# Designing a minibinder for a Holdemanella Fic protein

The binder covers a mostly helical surface of a Fic family protein from Holdemanella, where oily side chains lie among charged ones, bordered by loops. All structures and binding outcomes here are computed, not measured.

Target sequence: MINPFKTTKPADVETELDALLEKFQNKGVLSFEDIVEFHVCFERIHPFGDGNGRTGRMILFKQCLQNSHIPFVLLDRDRAFYLRGLKEWDFERNYLIDTLLTQQDIYASVCEQFDIFKDFGQKELSKNKIVDKND

Starting binder, 91 residues: GFLDDDDPPAAKVFKFLTDNPIRVKDFSDPQRKRIVEFLKEAADTVKDPKEKKELEDLAEKFAKGSEDVVISIEALFLIAHYDLEQKEYRQ

Predicted structure:
Amino acid sequence: MINPFKTTKPADVETELDALLEKFQNKGVLSFEDIVEFHVCFERIHPFGDGNGRTGRMILFKQCLQNSHIPFVLLDRDRAFYLRGLKEWDFERNYLIDTLLTQQDIYASVCEQFDIFKDFGQKELSKNKIVDKND
Amino acid sequence: GFLDDDDPPAAKVFKFLTDNPIRVKDFSDPQRKRIVEFLKEAADTVKDPKEKKELEDLAEKFAKGSEDVVISIEALFLIAHYDLEQKEYRQ
Repeated sequence: MINPFKTTKPADVETELDALLEKFQNKGVLSFEDIVEFHVCFERIHPFGDGNGRTGRMILFKQCLQNSHIPFVLLDRDRAFYLRGLKEWDFERNYLIDTLLTQQDIYASVCEQFDIFKDFGQKELSKNKIVDKND
Repeated sequence: GFLDDDDPPAAKVFKFLTDNPIRVKDFSDPQRKRIVEFLKEAADTVKDPKEKKELEDLAEKFAKGSEDVVISIEALFLIAHYDLEQKEYRQ
């Protein structure tokens, strides 16, 4: 049974993975859209027999942290939107990007309450807002 | 560069994940304190002794905040999952 994503043929995985890693290793600061593009490409290459989804999401998390974007985890209830976004990337990029931005907004709310993220790239003066909240 | 090629895709991804590591000292003192408290609370709620010990060991790493110790992205990802789950109980 074919994976619900079209994935790279096994013979081509190593070459395509090398190209992906090299492209983004040499890029300076990654935009959020760059990070999402990496993620889509990684999942399409599908380099492992198992664990591709988790590994790809861990890389996405790390790239956010190290490029001054708020990281996030994917909620189970939004998994279907995420998978559709991966499938439609070639002709509707904004579907996946908007889905992940929503997850980022949710995690940003949690991060401020527990302060786990605030010290990565935040300053005292940019204490964002959602203070009293419910806007 | 001198890694065996037993599983080249896995080795390449591992190197990519470990390059530019995140370290305990990259967190501020207040953030490390909150992470320690959070991990201790999580450890108190888990039943599996191995999982409990893993959370306690991680809390100890963050408590020694001046050390140049690498924190794996898996550990940070786990913290983020527990953090989000705790938030969802409020909603």

Each variant is built from, and compared with, the best design so far, called the reference. Replacements are always in the binder, and target residues are marked as such.

## Helix 4 and the central loop

Problem: Does predicted binding survive F27V+I73W intact?

Solution: No, it weakens sharply, and the starting design remains the reference. F27 rested on target F120, and I73 on target F61 and K62. Valine may be too short or tryptophan too bulky, but the variant yields no reliable complex to inspect.

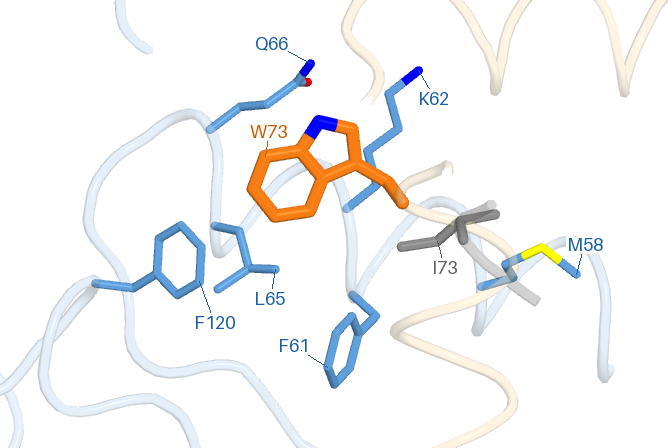
I73W near target F61 and K62, with the old side chain gray, the new one orange and target residues blue. Throughout, dashed lines are the polar contacts of just the one model drawn; the description keeps to bonds found in a majority of the models.

Problem: Does I73T+F77K+Q86I undermine what the reference does well?

Solution: Yes, predicted binding falls steeply, again without a dependable placement. Q86 had no steady contact, but F77 lay against target R54, R57, M58, F61 and V73. Lysine would bring positive charge beside those arginines, while threonine shrinks the oily contact at 73; either could hurt.

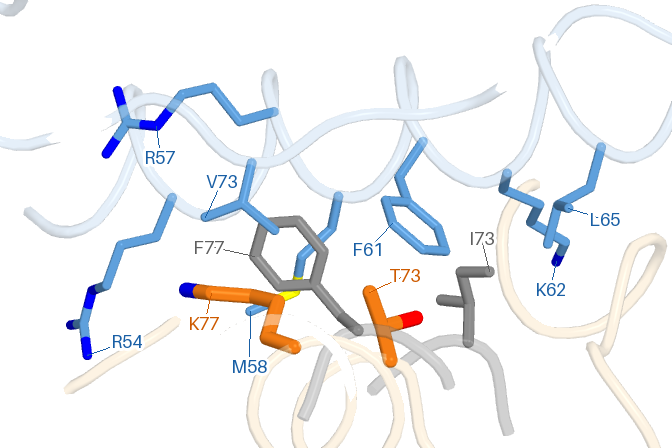
F77K and I73T near target R54, R57, M58, F61 and K62.

## Helix 1 and its partners

Problem: Does P9A+F27Y+Q86M improve predicted affinity?

Solution: No, it drops. P9 touched target V13, whereas alanine only grazes that area. Y27 meets target I116 instead of F120, and M86 finds no steady partner. Either thinner contact at 9 or the changed ring contact could be responsible.

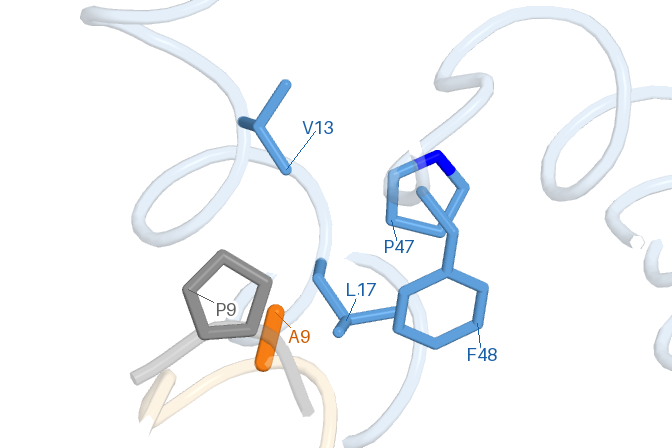
P9A near target V13, L17, P47 and F48.

Problem: What happens to binding in the P9E+L76F variant?

Solution: It likely goes down. E9 reaches target L17, P47 and F48 but sits near the like charge of target E14. F76 presses against target M58, F61 and K62, where leucine had little contact. The binder docks differently, perhaps from repulsion or crowding.

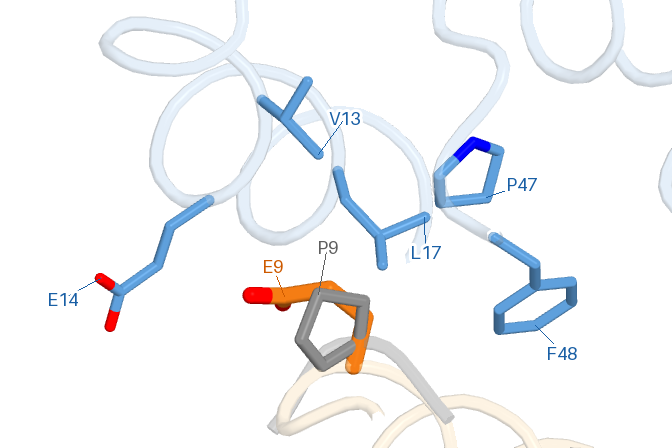
P9E near target E14, L17, P47 and F48.

Problem: Does P8M+F16L+P21T sacrifice binding strength?

Solution: Yes, in the prediction. L16 keeps target L21 and F38 but loses I59, suggesting that the larger ring fills this site better. However, M8 also gives up target E14, and T21 loses a faint touch on target Q66.

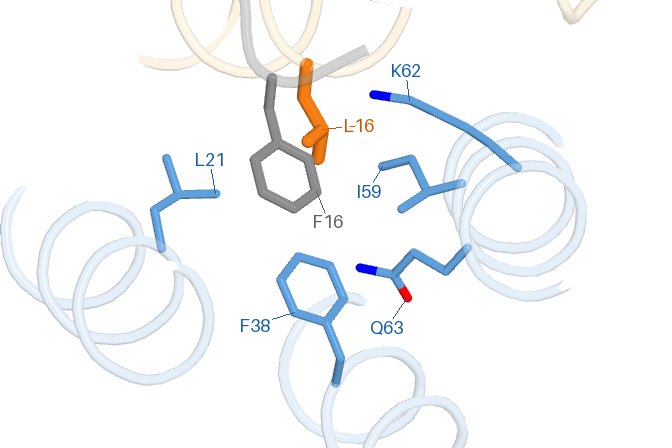
F16L near target L21, F38 and I59.

Problem: Does the L17V+F77Y variant outperform the reference?

Solution: No, they are predicted to bind alike, so the reference stands. V17 still contacts target I59. Y77 loses the target arginines but retains M58, F61 and V73, suggesting that the ring's hydrophobic contacts matter more.

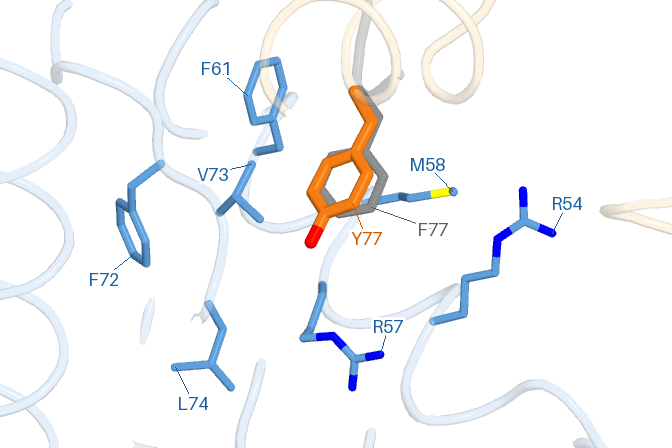
F77Y near target R54, R57, M58, F61 and V73.

Problem: Does predicted binding survive P9L+I35L intact?

Solution: Yes, and it improves, making this the new reference. L9 trades target V13 for E14, L17 and P47, plausibly offering more surface than alanine without glutamate's charge. L35 keeps target I116. Position 9 changes more visibly, but neither replacement is tested alone.

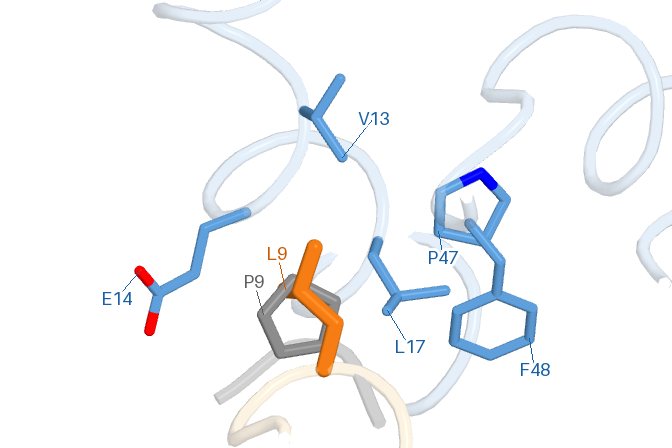
P9L near target V13, E14, L17 and P47.

## The central loop and helix 2

Problem: Does D19S+Q31F+R90N undermine the reference's predicted binding?

Solution: Yes, severely. S19 preserves the hydrogen bonds to target Q25 and K62, and N90 loses only a marginal contact. F31 merely brushes target I116, which glutamine lay against, and binder I22 and F27 both leave target F120. The ring may unsettle this loop contact.

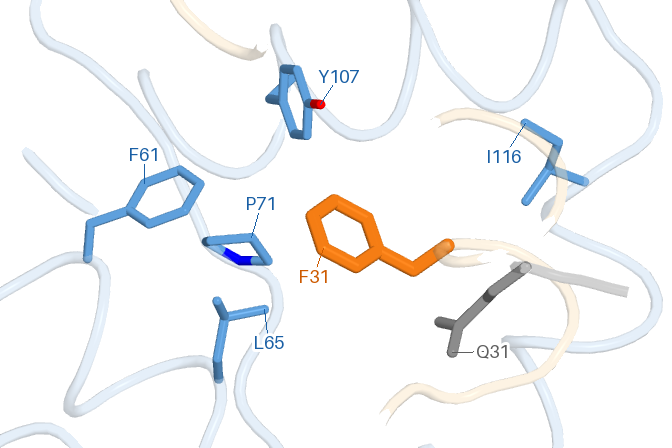
Q31F near target Y107 and I116, with the old binder overlaid on the new pose.

Problem: Does N20L+Q91D improve the binder's expected affinity?

Solution: No, it drops sharply. L20 trades a backbone hydrogen bond to target Q66 for contact with target K62, L65 and Q66, while D91 loses a faint contact. Binder V13 and F16 both lose hydrophobic partners, so the local gain may come at helix 1's expense.

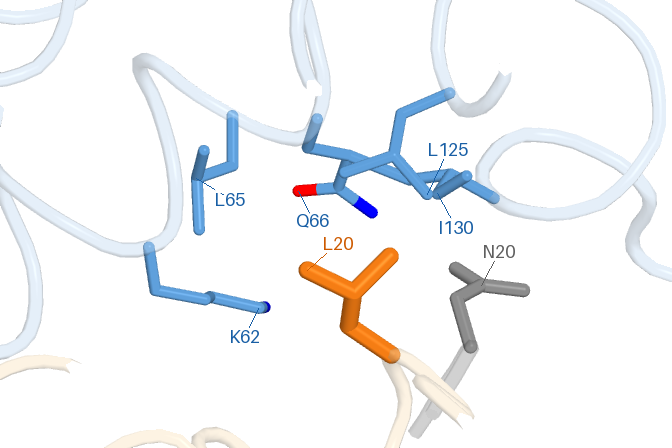
N20L near target K62, L65 and Q66.

Problem: What happens to binding in the D19T+Q31W+L35M variant?

Solution: It likely goes far down. T19 touches target Q25 without aspartate's hydrogen bond. W31 retains target I116, but M35 loses it, and binder I22 and D26 leave target F120. Both aromatics at 31 thus accompany lost F120 contacts, although neither is isolated.

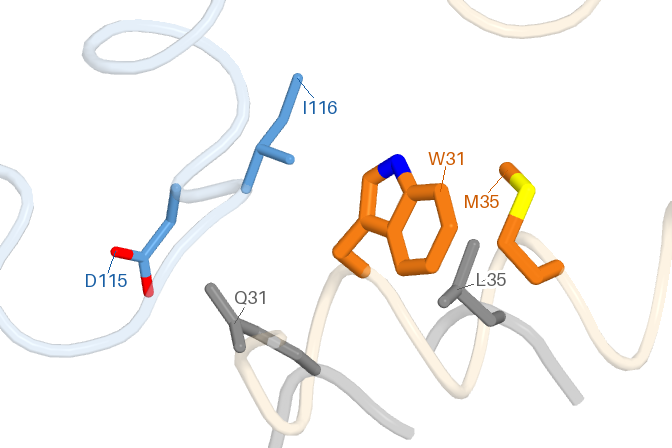
Q31W and L35M near target D115 and I116, with the old binder overlaid on the new pose.

## The end of helix 4 and neighboring contacts

Problem: Does L17I+D83A sacrifice binding strength?

Solution: No, predicted strength improves, and this becomes the reference. I17 keeps target I59 and adds packing against K62. D83 hydrogen-bonded to the target backbone but sat near the negative target E112; A83 simply touches target F114. Relieved repulsion may outweigh the lost bonds, though I17 could also contribute.

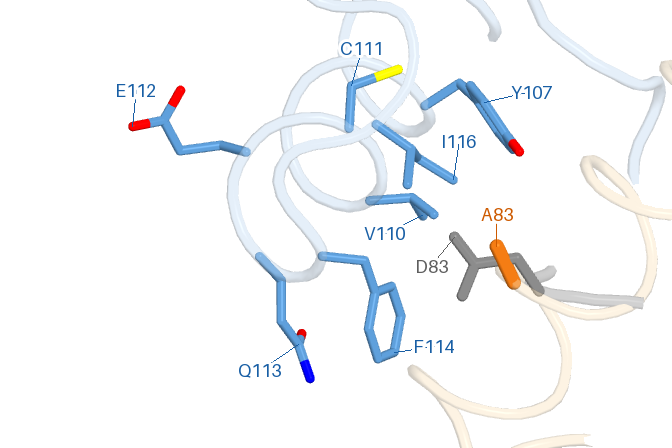
D83A near target E112, Q113 and F114.

Problem: Does the R34Y+A80K variant outperform the reference?

Solution: No, it is predicted to underperform. Y34 contacts target V110 and F114 but forfeits arginine's salt bridge and hydrogen bond to target D115. K80 reaches target M58 while losing the backbone bond to target Y107. The binder shifts, possibly because lysine needs more room.

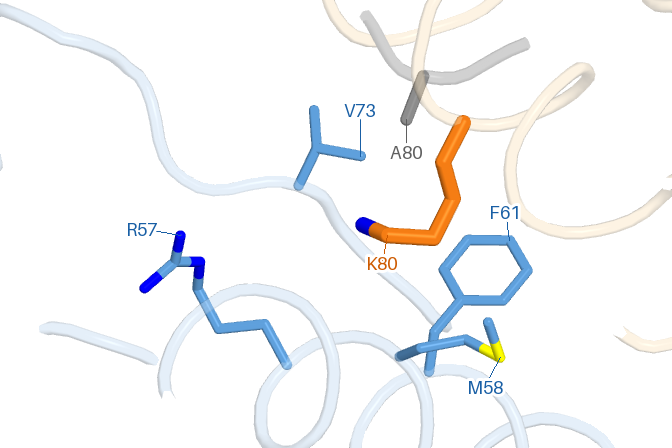
A80K near target R57, M58 and F61, with the old binder overlaid on the new pose.

Problem: Does predicted binding survive Q31E+L84Q+K87Y intact?

Solution: Yes, and it improves; all three enter the reference. E31 adds contact with target I116 and F117 and hydrogen-bonds to the backbone of F117 as well as K118, despite the nearby negative target D119. Q84 keeps target V73 and L75. Y87 covers the same target stretch as lysine, including V110 and F114, without the hydrogen bond to Q113. Better loop anchoring and the broad ring may both help.

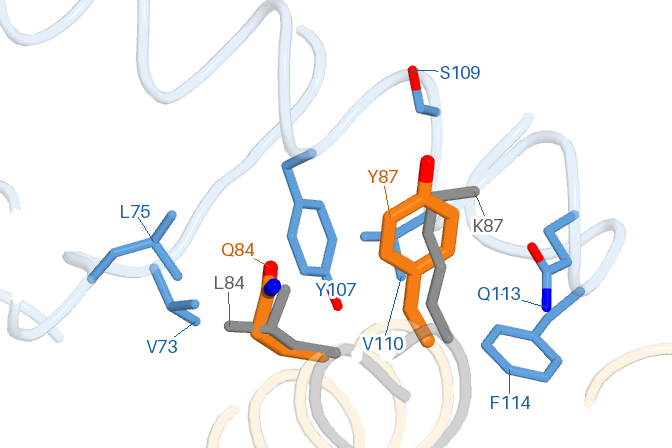
K87Y and L84Q near target V73, L75, V110 and F114.

## Across helices 1, 2 and 4

Problem: Does D19S+V69A+I73M undermine the reference?

Solution: No, predicted binding keeps pace, and the reference stays. S19 still hydrogen-bonds to target Q25, and position 69 remains out of contact. M73 retains target M58 and K62 and adds I59, so a flexible hydrophobic chain seems acceptable. D19S looks less likely to explain the earlier drop with Q31F.

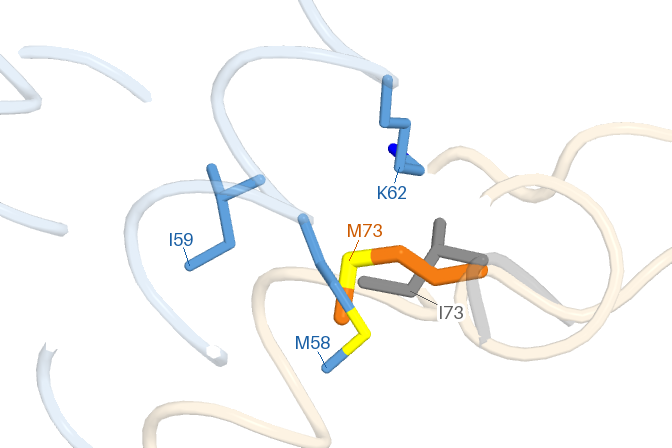
I73M near target M58, I59 and K62.

Problem: Does A80G+A83P improve predicted affinity?

Solution: No, it holds steady, and neither replacement is kept. G80 loses target F61 but preserves the backbone bond to target Y107. P83 settles against target Y107, C111 and F114, where alanine now makes only light contact. The changes may offset each other.

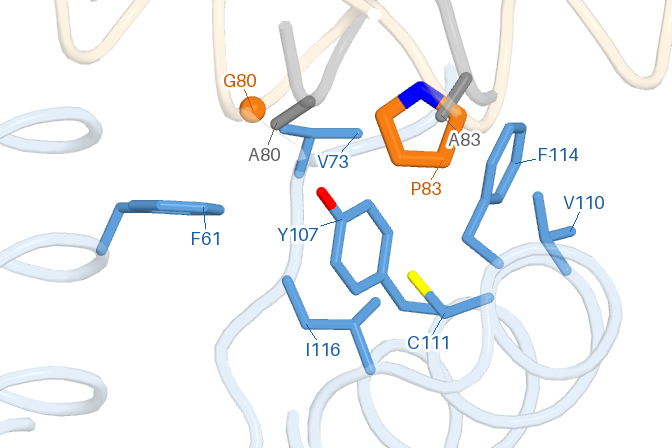
A83P and A80G near target F61, Y107, C111 and F114.

Problem: What happens to binding in the R34N+I73M variant?

Solution: It likely stays put, leaving the reference unchanged. N34 loses arginine's salt bridge, now with target D119, but keeps the hydrogen bond to the target D115 backbone. M73 touches target K62 but not M58. The salt bridge appears dispensable here.

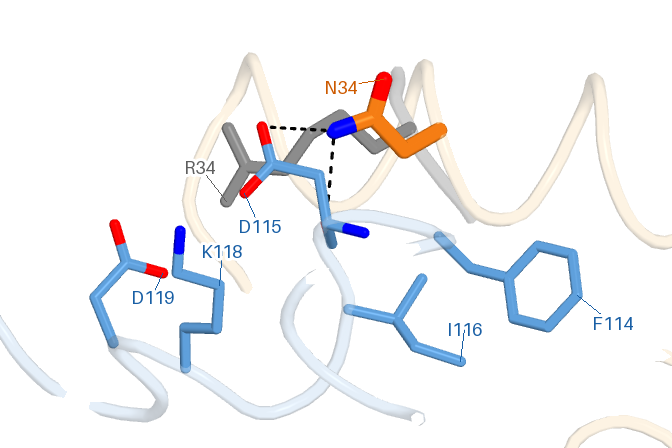
R34N near target D115, K118 and D119.

Problem: Does R34N+H81E sacrifice binding strength?

Solution: Yes, predicted strength falls. E81 exchanges contact with target V73 for a salt bridge to target R54. The binder shifts, and N34 bonds to the backbone of target K118 instead of D115. Since R34N was tolerated alongside I73M, H81E is the likelier cause.

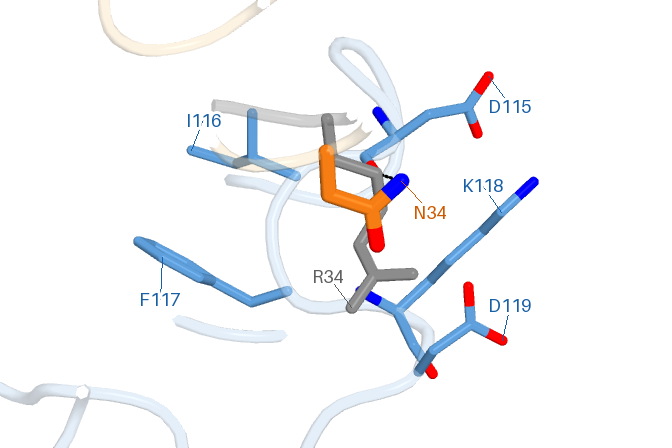
R34N near target D115 and K118, with the old binder overlaid on the new pose.

## The whole interface

The best design carries P9L+L17I+Q31E+I35L+D83A+L84Q+K87Y. It is predicted to bind far better than the start, with a confidently modelled interface.

Final binder: GFLDDDDPLAAKVFKFITDNPIRVKDFSDPERKRLVEFLKEAADTVKDPKEKKELEDLAEKFAKGSEDVVISIEALFLIAHYAQEQYEYRQ

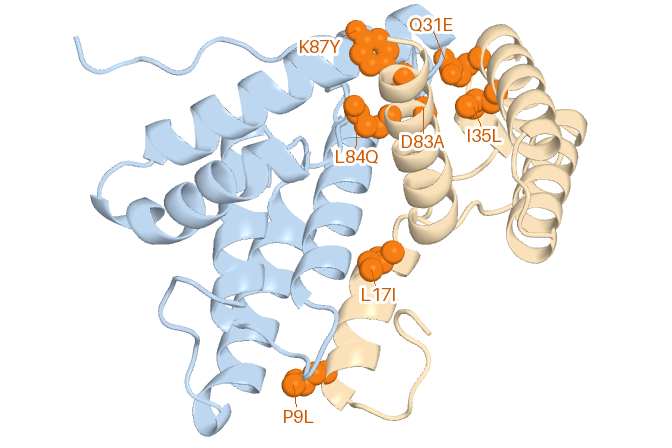
The final complex, with the target pale blue, the binder pale orange and changed side chains as orange spheres.

Because replacements came in groups, these preferences are inferences. On helix 1, the predictions favor hydrophobic side chains: leucine at 9 beside target L17 and P47, phenylalanine at 16 against target L21 and F38, and a branched chain at 17 against target I59. On helix 4, they favor isoleucine or methionine at 73, an aromatic ring at 77 over target M58 and F61, small uncharged residues at 80 and 83, histidine at 81, and tyrosine at 87 against target V110 and F114.

Along the target's 115–121 loop, they favor keeping binder I22 and F27 against target F120, with leucine at 35 and backbone hydrogen bonds from glutamate at 31 and arginine or asparagine at 34.

The predictions discourage aromatics at 31, leucine at 20, tryptophan at 73, lysine at 77 or 80, and acids at 9, 81 or 83. A new local contact seems worth little if the rest of the binder must shift to make it.